The target was a DUF559 domain-containing protein from Microbacterium, or possibly one domain of it. Its binding site spanned a loop, an adjoining helix with an exposed tryptophan, a short strand and further helical surface, with arginines scattered throughout.

The target sequence: MESPKETETRLLIVDAGLPEPVVQHEVREGQRLVARIDLAYPQWKIAIEYEGDGHRTDAAQWRRDIQRQRELEDRGWIVIRLTQLDLMDGSGAFLGRLRRAVAMRQA

The binder was an 86-residue minibinder that met this site mainly with its first two helices.

The starting sequence: MSERMVMRWVNEKEKSVNELKEVVKGSPKDEYSIFKEILEEWLEELEVAEEKVKEKGFSEELREKIEKLMEEIRELLKELEEEEER

The predicted pose of the binder on its target:
């Protein structure tokens, strides 16, 4: 089930003229689930992740995030992140990163 | 976007950067590229926030916090790059 922030992110992306991302996409290696990505463009291997308040304020959270990103990047994925600030009025930085990633993968 | 919301976001990022400084001390160098990717994303977000704070006339206190945090991130990026070269 998509969280409210993931819904806001999906709508922001579509309103910007980009294709609708896939919700809850599973990245697998054989039978092993590598990651479940909340919003993704699997055709381009782009993962889009909302990072909530308080994220990465302790070492354990940092370690989990680094391991997740490493596993995705090892399999050719680009991870694009956004925060609450992006959803409100600062979304240009997030959308710019996303557009660049899409443009690179369409080339 | 209110000044209070931006201040809260900046304070959360400051805590995250301070924690990353400790995480780096125990991390192998092959993790540094991921740390740098994240820090560079935060710099982009802070640059946008800085422009919005100026446009909306938010407090000098908030502008100074953003500038200080951006400088701390740049210093950490430089440290990571220097350590990769050793």
């Amino acid at each position: 089930m998509e969280s409210p922030k993931e819904t806001e992110t999906r709508l922001l992306i579509v309103d910007a003229g980009l294709p609708e991302p896939v919700v809850q996409h599973e990245v697998r290696e054989g039978q092993r689930l590598v990651a479940r990505i909340d919003l993704a463009y699997p055709q381009w291997k782009i993962a889009i992740e909302y990072e909530g308040d308080g994220h990465r304020t302790d070492a354990a959270q940092w370690r989990r995030d680094i391991q997740r990103q490493r596993e995705l990047e090892d399999r050719g994925w680009i991870v694009i992140r956004l925060t609450q600030l992006d959803l409100m009025d600062g979304s240009g930085a997030f959308l710019g990163r996303l557009r660049r990633a899409v443009a690179m993968r369409q080339a | 976007m209110s000044e209070r919301m931006v201040m809260r976001w900046v304070n959360e990022k400051e805590k995250s950067v301070n924690e990353l400084k400790e995480v780096v001390k125990g991390s192998p160098k092959d993790e540094y590229s991921i740390f740098k990717e994240i820090l560079e994303e935060w710099l982009e977000e802070l640059e946008v926030a800085e422009e919005k704070v100026k446009e909306k006339g938010f407090s000098e206190e908030l502008r100074e916090k953003i500038e200080k945090l951006m400088e701390e991130i740049r210093e950490l990026l430089k440290e990571l790059e220097e350590e990769e070269e050793r």

Every structure and every change in binding that I describe was predicted, not measured. A script chose the swaps, making each variant from the best design so far, which I'll call the working design.

We began with R8N, I34N and E41P, and predicted binding worsened sharply. The binder's Arg8 had formed a salt bridge with target Asp53, its Ile34 had rested against target Ile66, Gln69 and Arg70, and its Glu41 had paired with target Arg81 and Arg97. The variant could not be placed reliably. Proline may have disrupted the second helix, but no swap could be blamed alone.

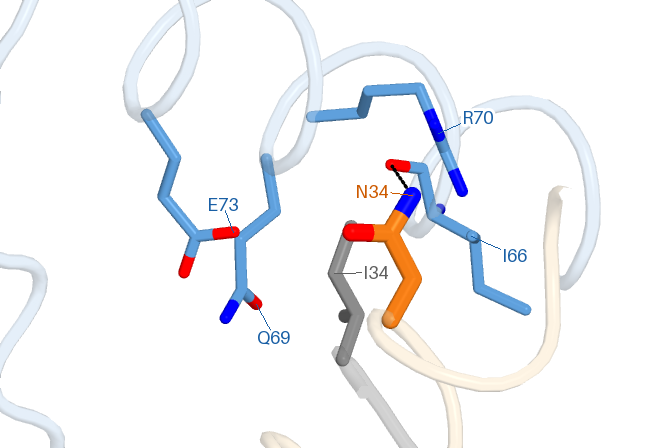
The I34N swap, with the old side chain gray, the new one orange, and target Ile66, Gln69, Arg70 and Glu73 blue. Throughout, dashed lines are the polar contacts of just the one model drawn; the discussion ignores those that don't recur across predictions.

In the E19Y variant, predicted recognition of the target was poorer than in the working design. Glu19, on the binder's first helix, had lain across target Thr57, Asp58, Ala59 and Trp62, hydrogen-bonding to the Ala59 backbone. Tyrosine bonded to the Thr57 backbone instead and left Ala59 and Trp62, while binder Ser16 lost target His55 and Arg56. The ring was perhaps too bulky here.

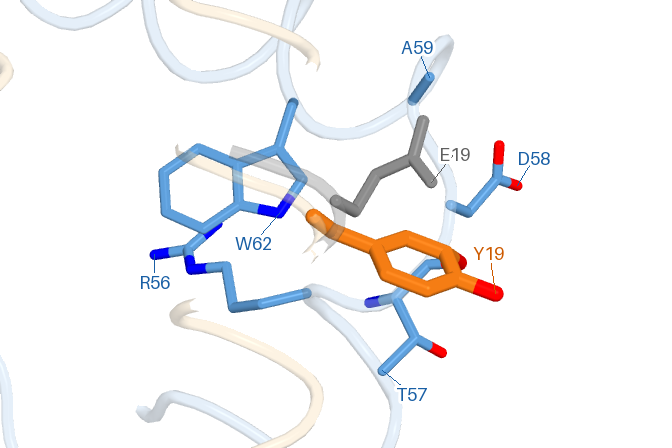
E19Y beside target Thr57, Asp58, Ala59 and Trp62.

Relative to the working design, D30E, I34M and E45L greatly weakened the modelled association. All lay on the binder's second helix, where Asp30 had paired with target Arg70, Ile34 had covered target Ile66, and Glu45 had paired with target Arg97. No dependable structure emerged to show which change mattered.

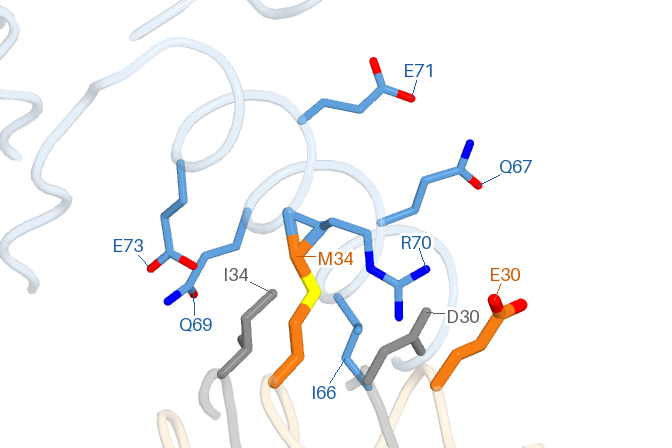
I34M and D30E near target Ile66, Gln69 and Arg70.

My reading of the prediction for L20Q was that binding stayed about the same. Leucine on the binder's first helix had leaned against target Trp62, and glutamine did likewise, while binder Phe35 gained contact with that ring. The position apparently tolerated a polar side chain, but the swap was not kept.

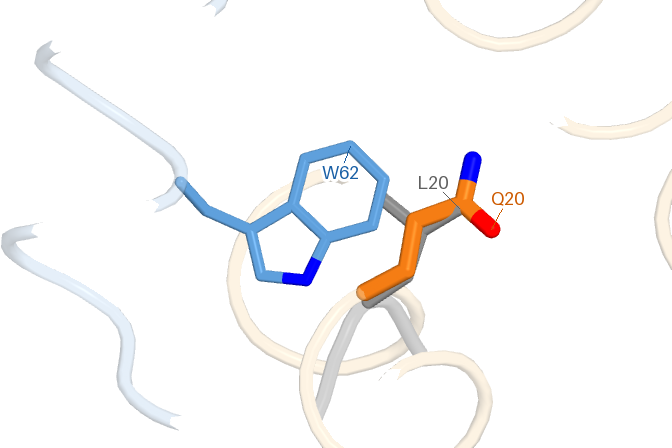
L20Q beside target Trp62.

Next came S16T, predicted to be roughly on par with the working design. Binder Ser16 had hydrogen-bonded to the backbone of target His55 and Arg56, whereas threonine simply rested on target Trp62. Binder Glu19 also lost its bond to target Ala59. The contacts did not explain why these losses cost so little, and serine stayed.

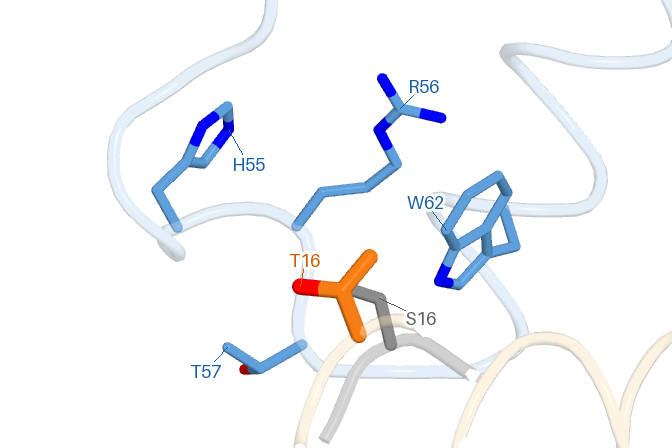
S16T with target His55, Arg56, Thr57 and Trp62.

For G26Y, E41D and E44W, the computed consequence was worse binding. Binder position 26 only grazed target Arg63, before and after. The shorter Asp41 kept the salt bridge to target Arg81 but lost Arg97, and Trp44 lay against target Ala93 and Arg97, giving up the bridges to Arg97 and Arg100. Lost charge pairing was a plausible cause, though bonds from the binder's first helix disappeared too.

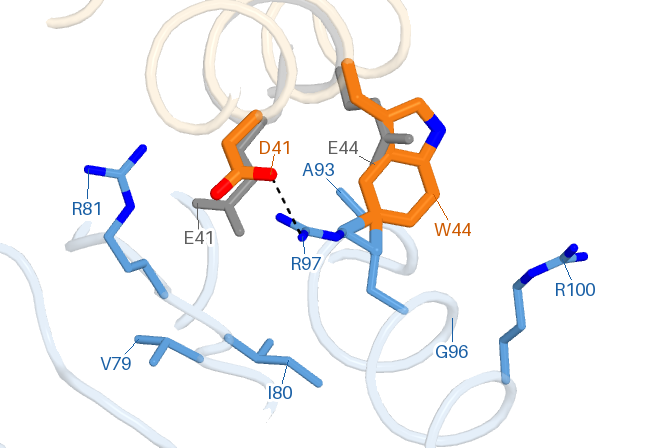
E44W and E41D near target Arg81, Ala93, Arg97 and Arg100.

In the I34R variant, predicted recognition was far poorer. This time binder Ile34 was changed alone. The new complex was too uncertain to interpret, but I suspect that a long, positive side chain suited neither the hydrophobic surface of target Ile66 nor the charge of neighbouring Arg70.

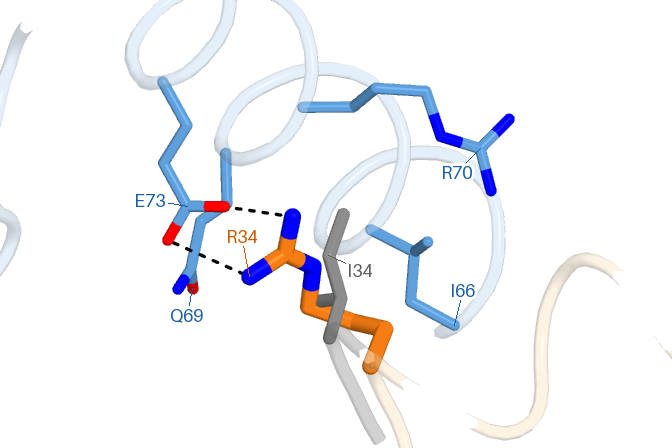
I34R with target Ile66, Gln69, Arg70 and Glu73.

Compared with the working design, E44R weakened the predicted association. Binder Glu44 had formed salt bridges with target Arg97 and Arg100. There was no trustworthy placement for the variant, but reversing the charge presumably turned that attraction into repulsion.

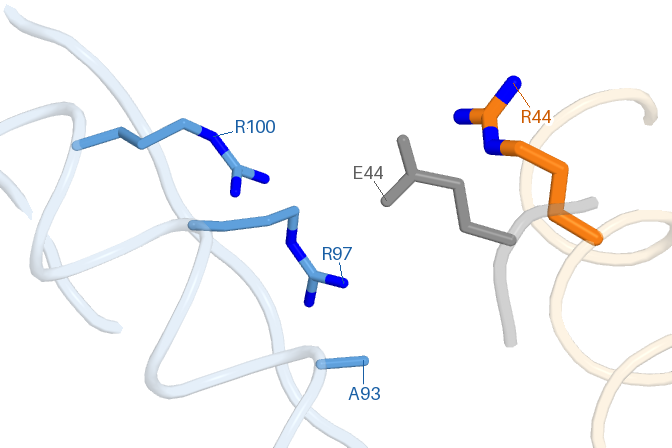
E44R near target Ala93, Arg97 and Arg100.

My expectation from the modelling was that K13L, L20I and E45K left binding essentially unchanged. Binder position 13 lost a faint touch on target Thr83, and Ile20 stayed against target Trp62. Binder Glu45 had paired with target Arg97 while sitting near the like-charged Asp86; lysine paired with Asp86 instead and reached Thr83 and the Arg81 backbone. Hydrogen bonds lost from binder Trp9 and Ser16 may have offset those gains. None of the swaps was kept.

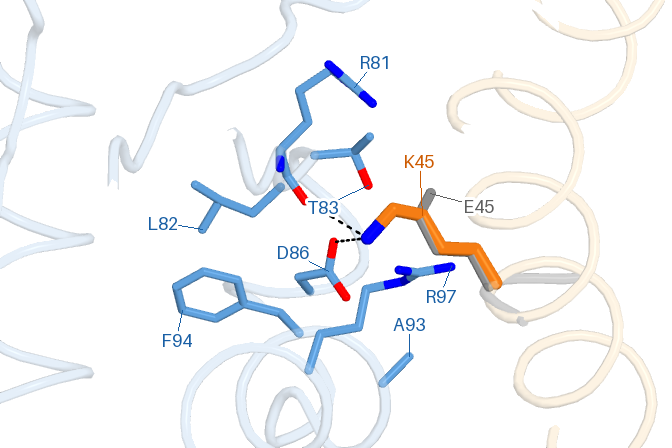
E45K among target Arg81, Thr83, Asp86 and Arg97.

Then came E19Q, G26S and E44R, giving a binder predicted to be looser. Its Ser26 gained hydrogen bonding to target Arg63, but its Gln19 retained only target Trp62, and its Ser16 let go of the target loop. Binder Arg44 found no lasting partner. Since E44R had already hurt alone, it probably contributed here.

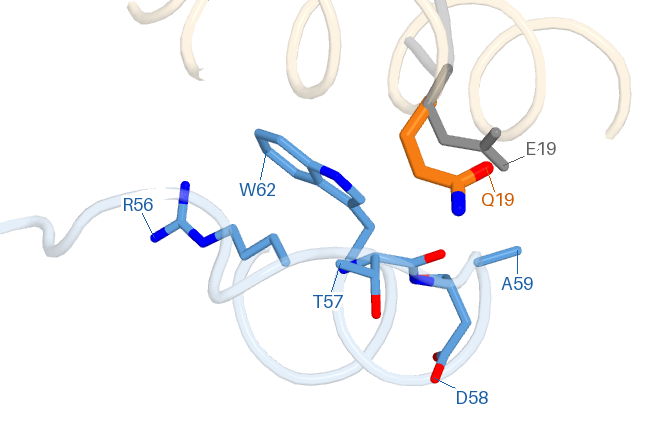
E19Q beside target Thr57, Asp58, Ala59 and Trp62.

With K13H, F35R and E37D, computed binding worsened greatly. Binder Lys13 had only brushed the target, Phe35 had sat against target Ile66, and Glu37 had hydrogen-bonded to target Gln69. Putting a charge against Ile66 seemed the likeliest problem, although neither a reliable structure nor a single swap confirmed it.

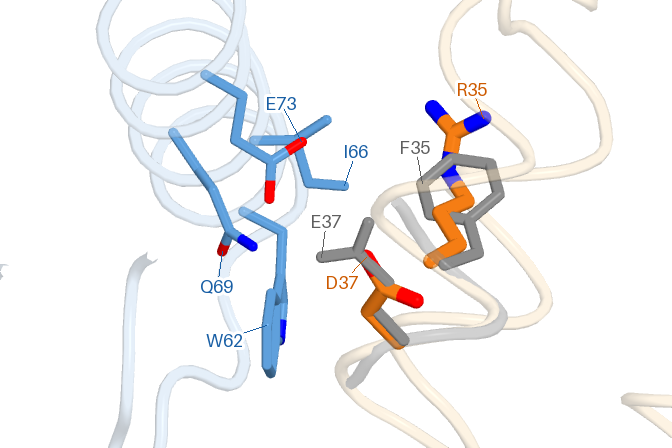
E37D and F35R near target Trp62, Ile66, Gln69 and Glu73.

In the W42Y variant, predicted recognition was greatly improved. Trp42, on the binder's second helix, had contacted target Trp62. Tyrosine instead lay against target Arg56 and hydrogen-bonded to it, while binder Ile38 gained contact with target Arg81. A smaller ring tipped with a hydroxyl seemed to suit Arg56, offering both a flat surface and a polar partner. The gain came even though binder Arg8 lost target Asp53 and binder Ser16 lost target His55. This became the working design.

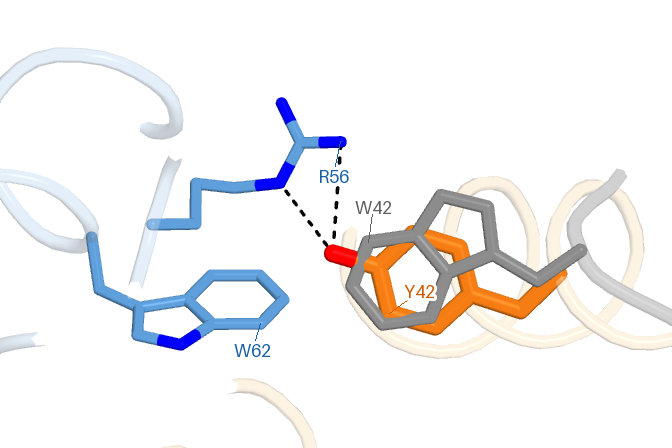
W42Y with target Arg56 and Trp62.

Relative to that design, F35Y, E44K and A49R weakened the modelled association. Binder Tyr35 stayed on target Ile66, and Arg49 newly reached target Thr83, Leu85 and Asp86. However, binder Lys44 lost target Arg97 and Arg100, and binder Ser27 and Glu31 released target Arg63. A positive charge at position 44 again looked costly, though it was not isolated here.

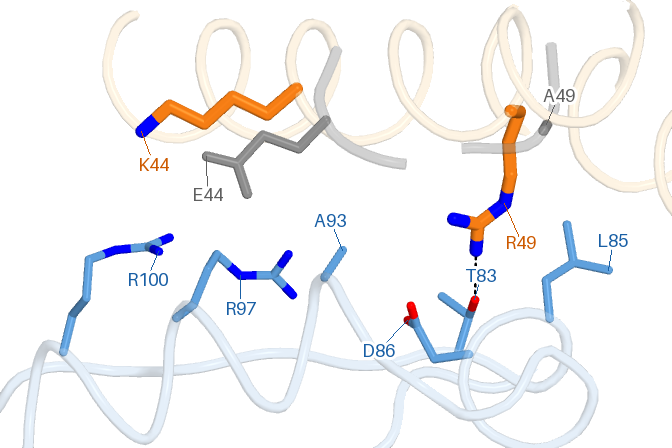
E44K and A49R near target Thr83, Asp86, Arg97 and Arg100.

For S16P, I34Y and Y42F, I took the prediction to mean much weaker binding. Binder Pro16 lost the hydrogen bond to the target's Arg56 backbone and may have strained the first helix. The bulky Tyr34 left target Arg70 and reached toward Arg56, Trp62 and Asp65. Binder Phe42, lacking the hydroxyl, made no persistent contact. That fitted a role for the hydroxyl, but any of these swaps could have done the damage.

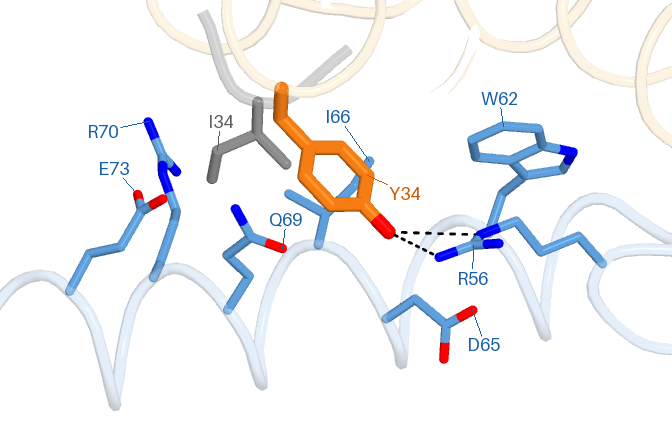
I34Y among target Arg56, Trp62, Asp65, Ile66 and Gln69.

Next were R8K, E19V and E37H, giving a binder predicted to be tighter. Its Lys8 restored the salt bridge to target Asp53. The compact Val19 gave up a backbone hydrogen bond but stayed against target Asp58, Ala59 and Trp62. Binder His37 kept the bond to target Gln69, added one to the Val79 backbone, and removed a negative charge from beside target Glu73. Binder Glu41 also gained a bond to the target's Arg81 backbone. The credit could not be divided, and all three swaps were carried forward.

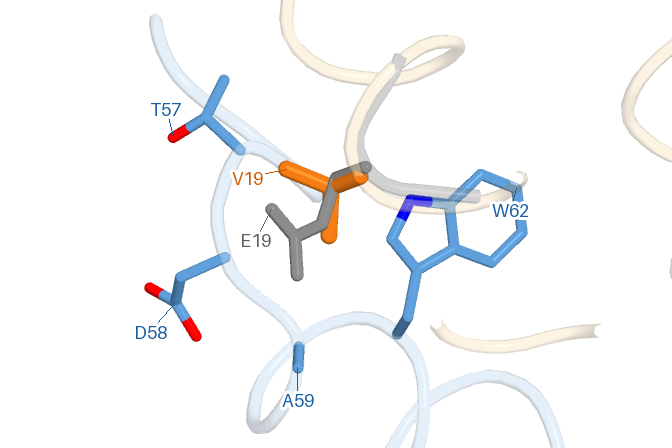
E19V beside target Thr57, Asp58, Ala59 and Trp62.

The predicted consequence of M1I, K15D and I34V was worse binding. Met1, at the binder's tip, had contacted target Leu85, Met88 and Asp89, whereas isoleucine only skimmed Leu85. Binder Asp15 largely withdrew from target Thr57, while Val34 kept the same partners as isoleucine. Binder Lys8 and Ser16 lost bonds as His37 and Tyr42 gained others, so the loss may have come from the first helix and tip.

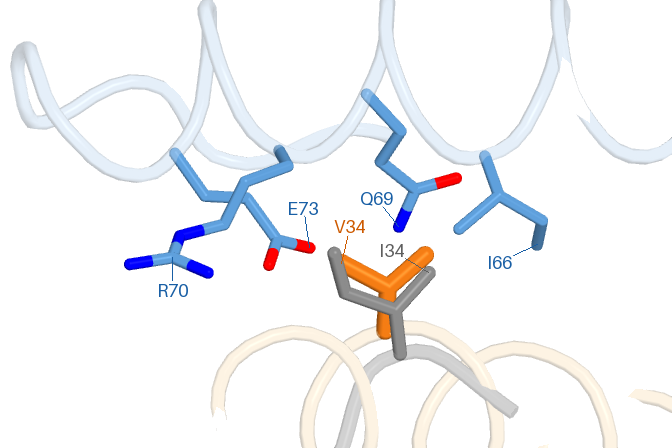
I34V with target Ile66, Gln69, Arg70 and Glu73.

In the K56Y variant, computed recognition was about equal to that of the working design. Lys56, far along the binder's second helix, had made no stable contact, and tyrosine hydrogen-bonded to target Asp89. Such a bond at the rim probably gained little over bonding to water, and the swap was not kept.

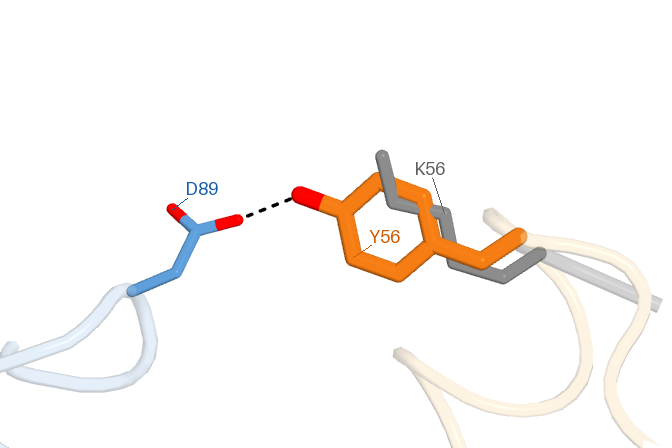
K56Y beside target Asp89.

Relative to the working design, E41D weakened the predicted association. Binder Glu41 had touched target Arg97 while holding Arg81 through a salt bridge and a backbone hydrogen bond. Aspartate paired with Arg97 alone, and binder His37 lost its bond to target Val79. In both variants that carried it, aspartate engaged just one of these arginines, suggesting that reach mattered as well as charge.

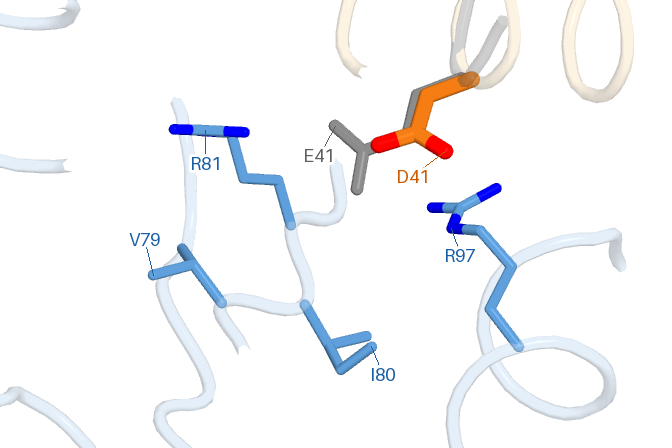
E41D with target Val79, Ile80, Arg81 and Arg97.

The best design therefore carried W42Y, R8K, E19V and E37H. It was predicted to bind far better than the start, with a confidently modelled interface.

Its sequence: MSERMVMKWVNEKEKSVNVLKEVVKGSPKDEYSIFKHILEEYLEELEVAEEKVKEKGFSEELREKIEKLMEEIRELLKELEEEEER

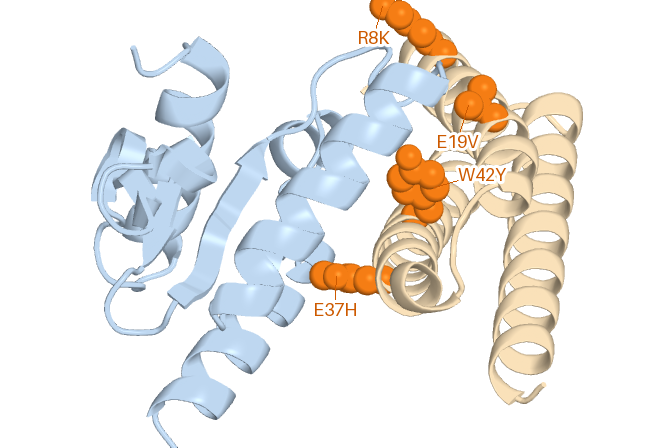
The final complex, with the target pale blue, the binder pale orange, and the side chains changed from the start as orange spheres.

So what did this target want? The predictions favored a hydrophobic centre, with binder Ile34 and Phe35 on target Ile66, and binder Val19, Leu20, Val23 and Ile38 around target Trp62, although position 20 also accepted glutamine. The clearest single gain came from tyrosine at binder position 42, facing target Arg56. Beside that centre, they favored glutamates at binder positions 41 and 44, long enough and negative enough to engage target Arg81, Arg97 and Arg100. Binder Lys8, Val19 and His37 were favored as a group.

The predictions argued against arginine at binder position 34, a positive charge at 44, a shortened acid at 41 and a bulky ring at 19. Helical prolines were suspect too, though never tried alone. An extra hydrogen bond at the rim did little for predicted binding, which seemed to depend more on preserving the hydrophobic centre and giving the target's arginines suitable partners.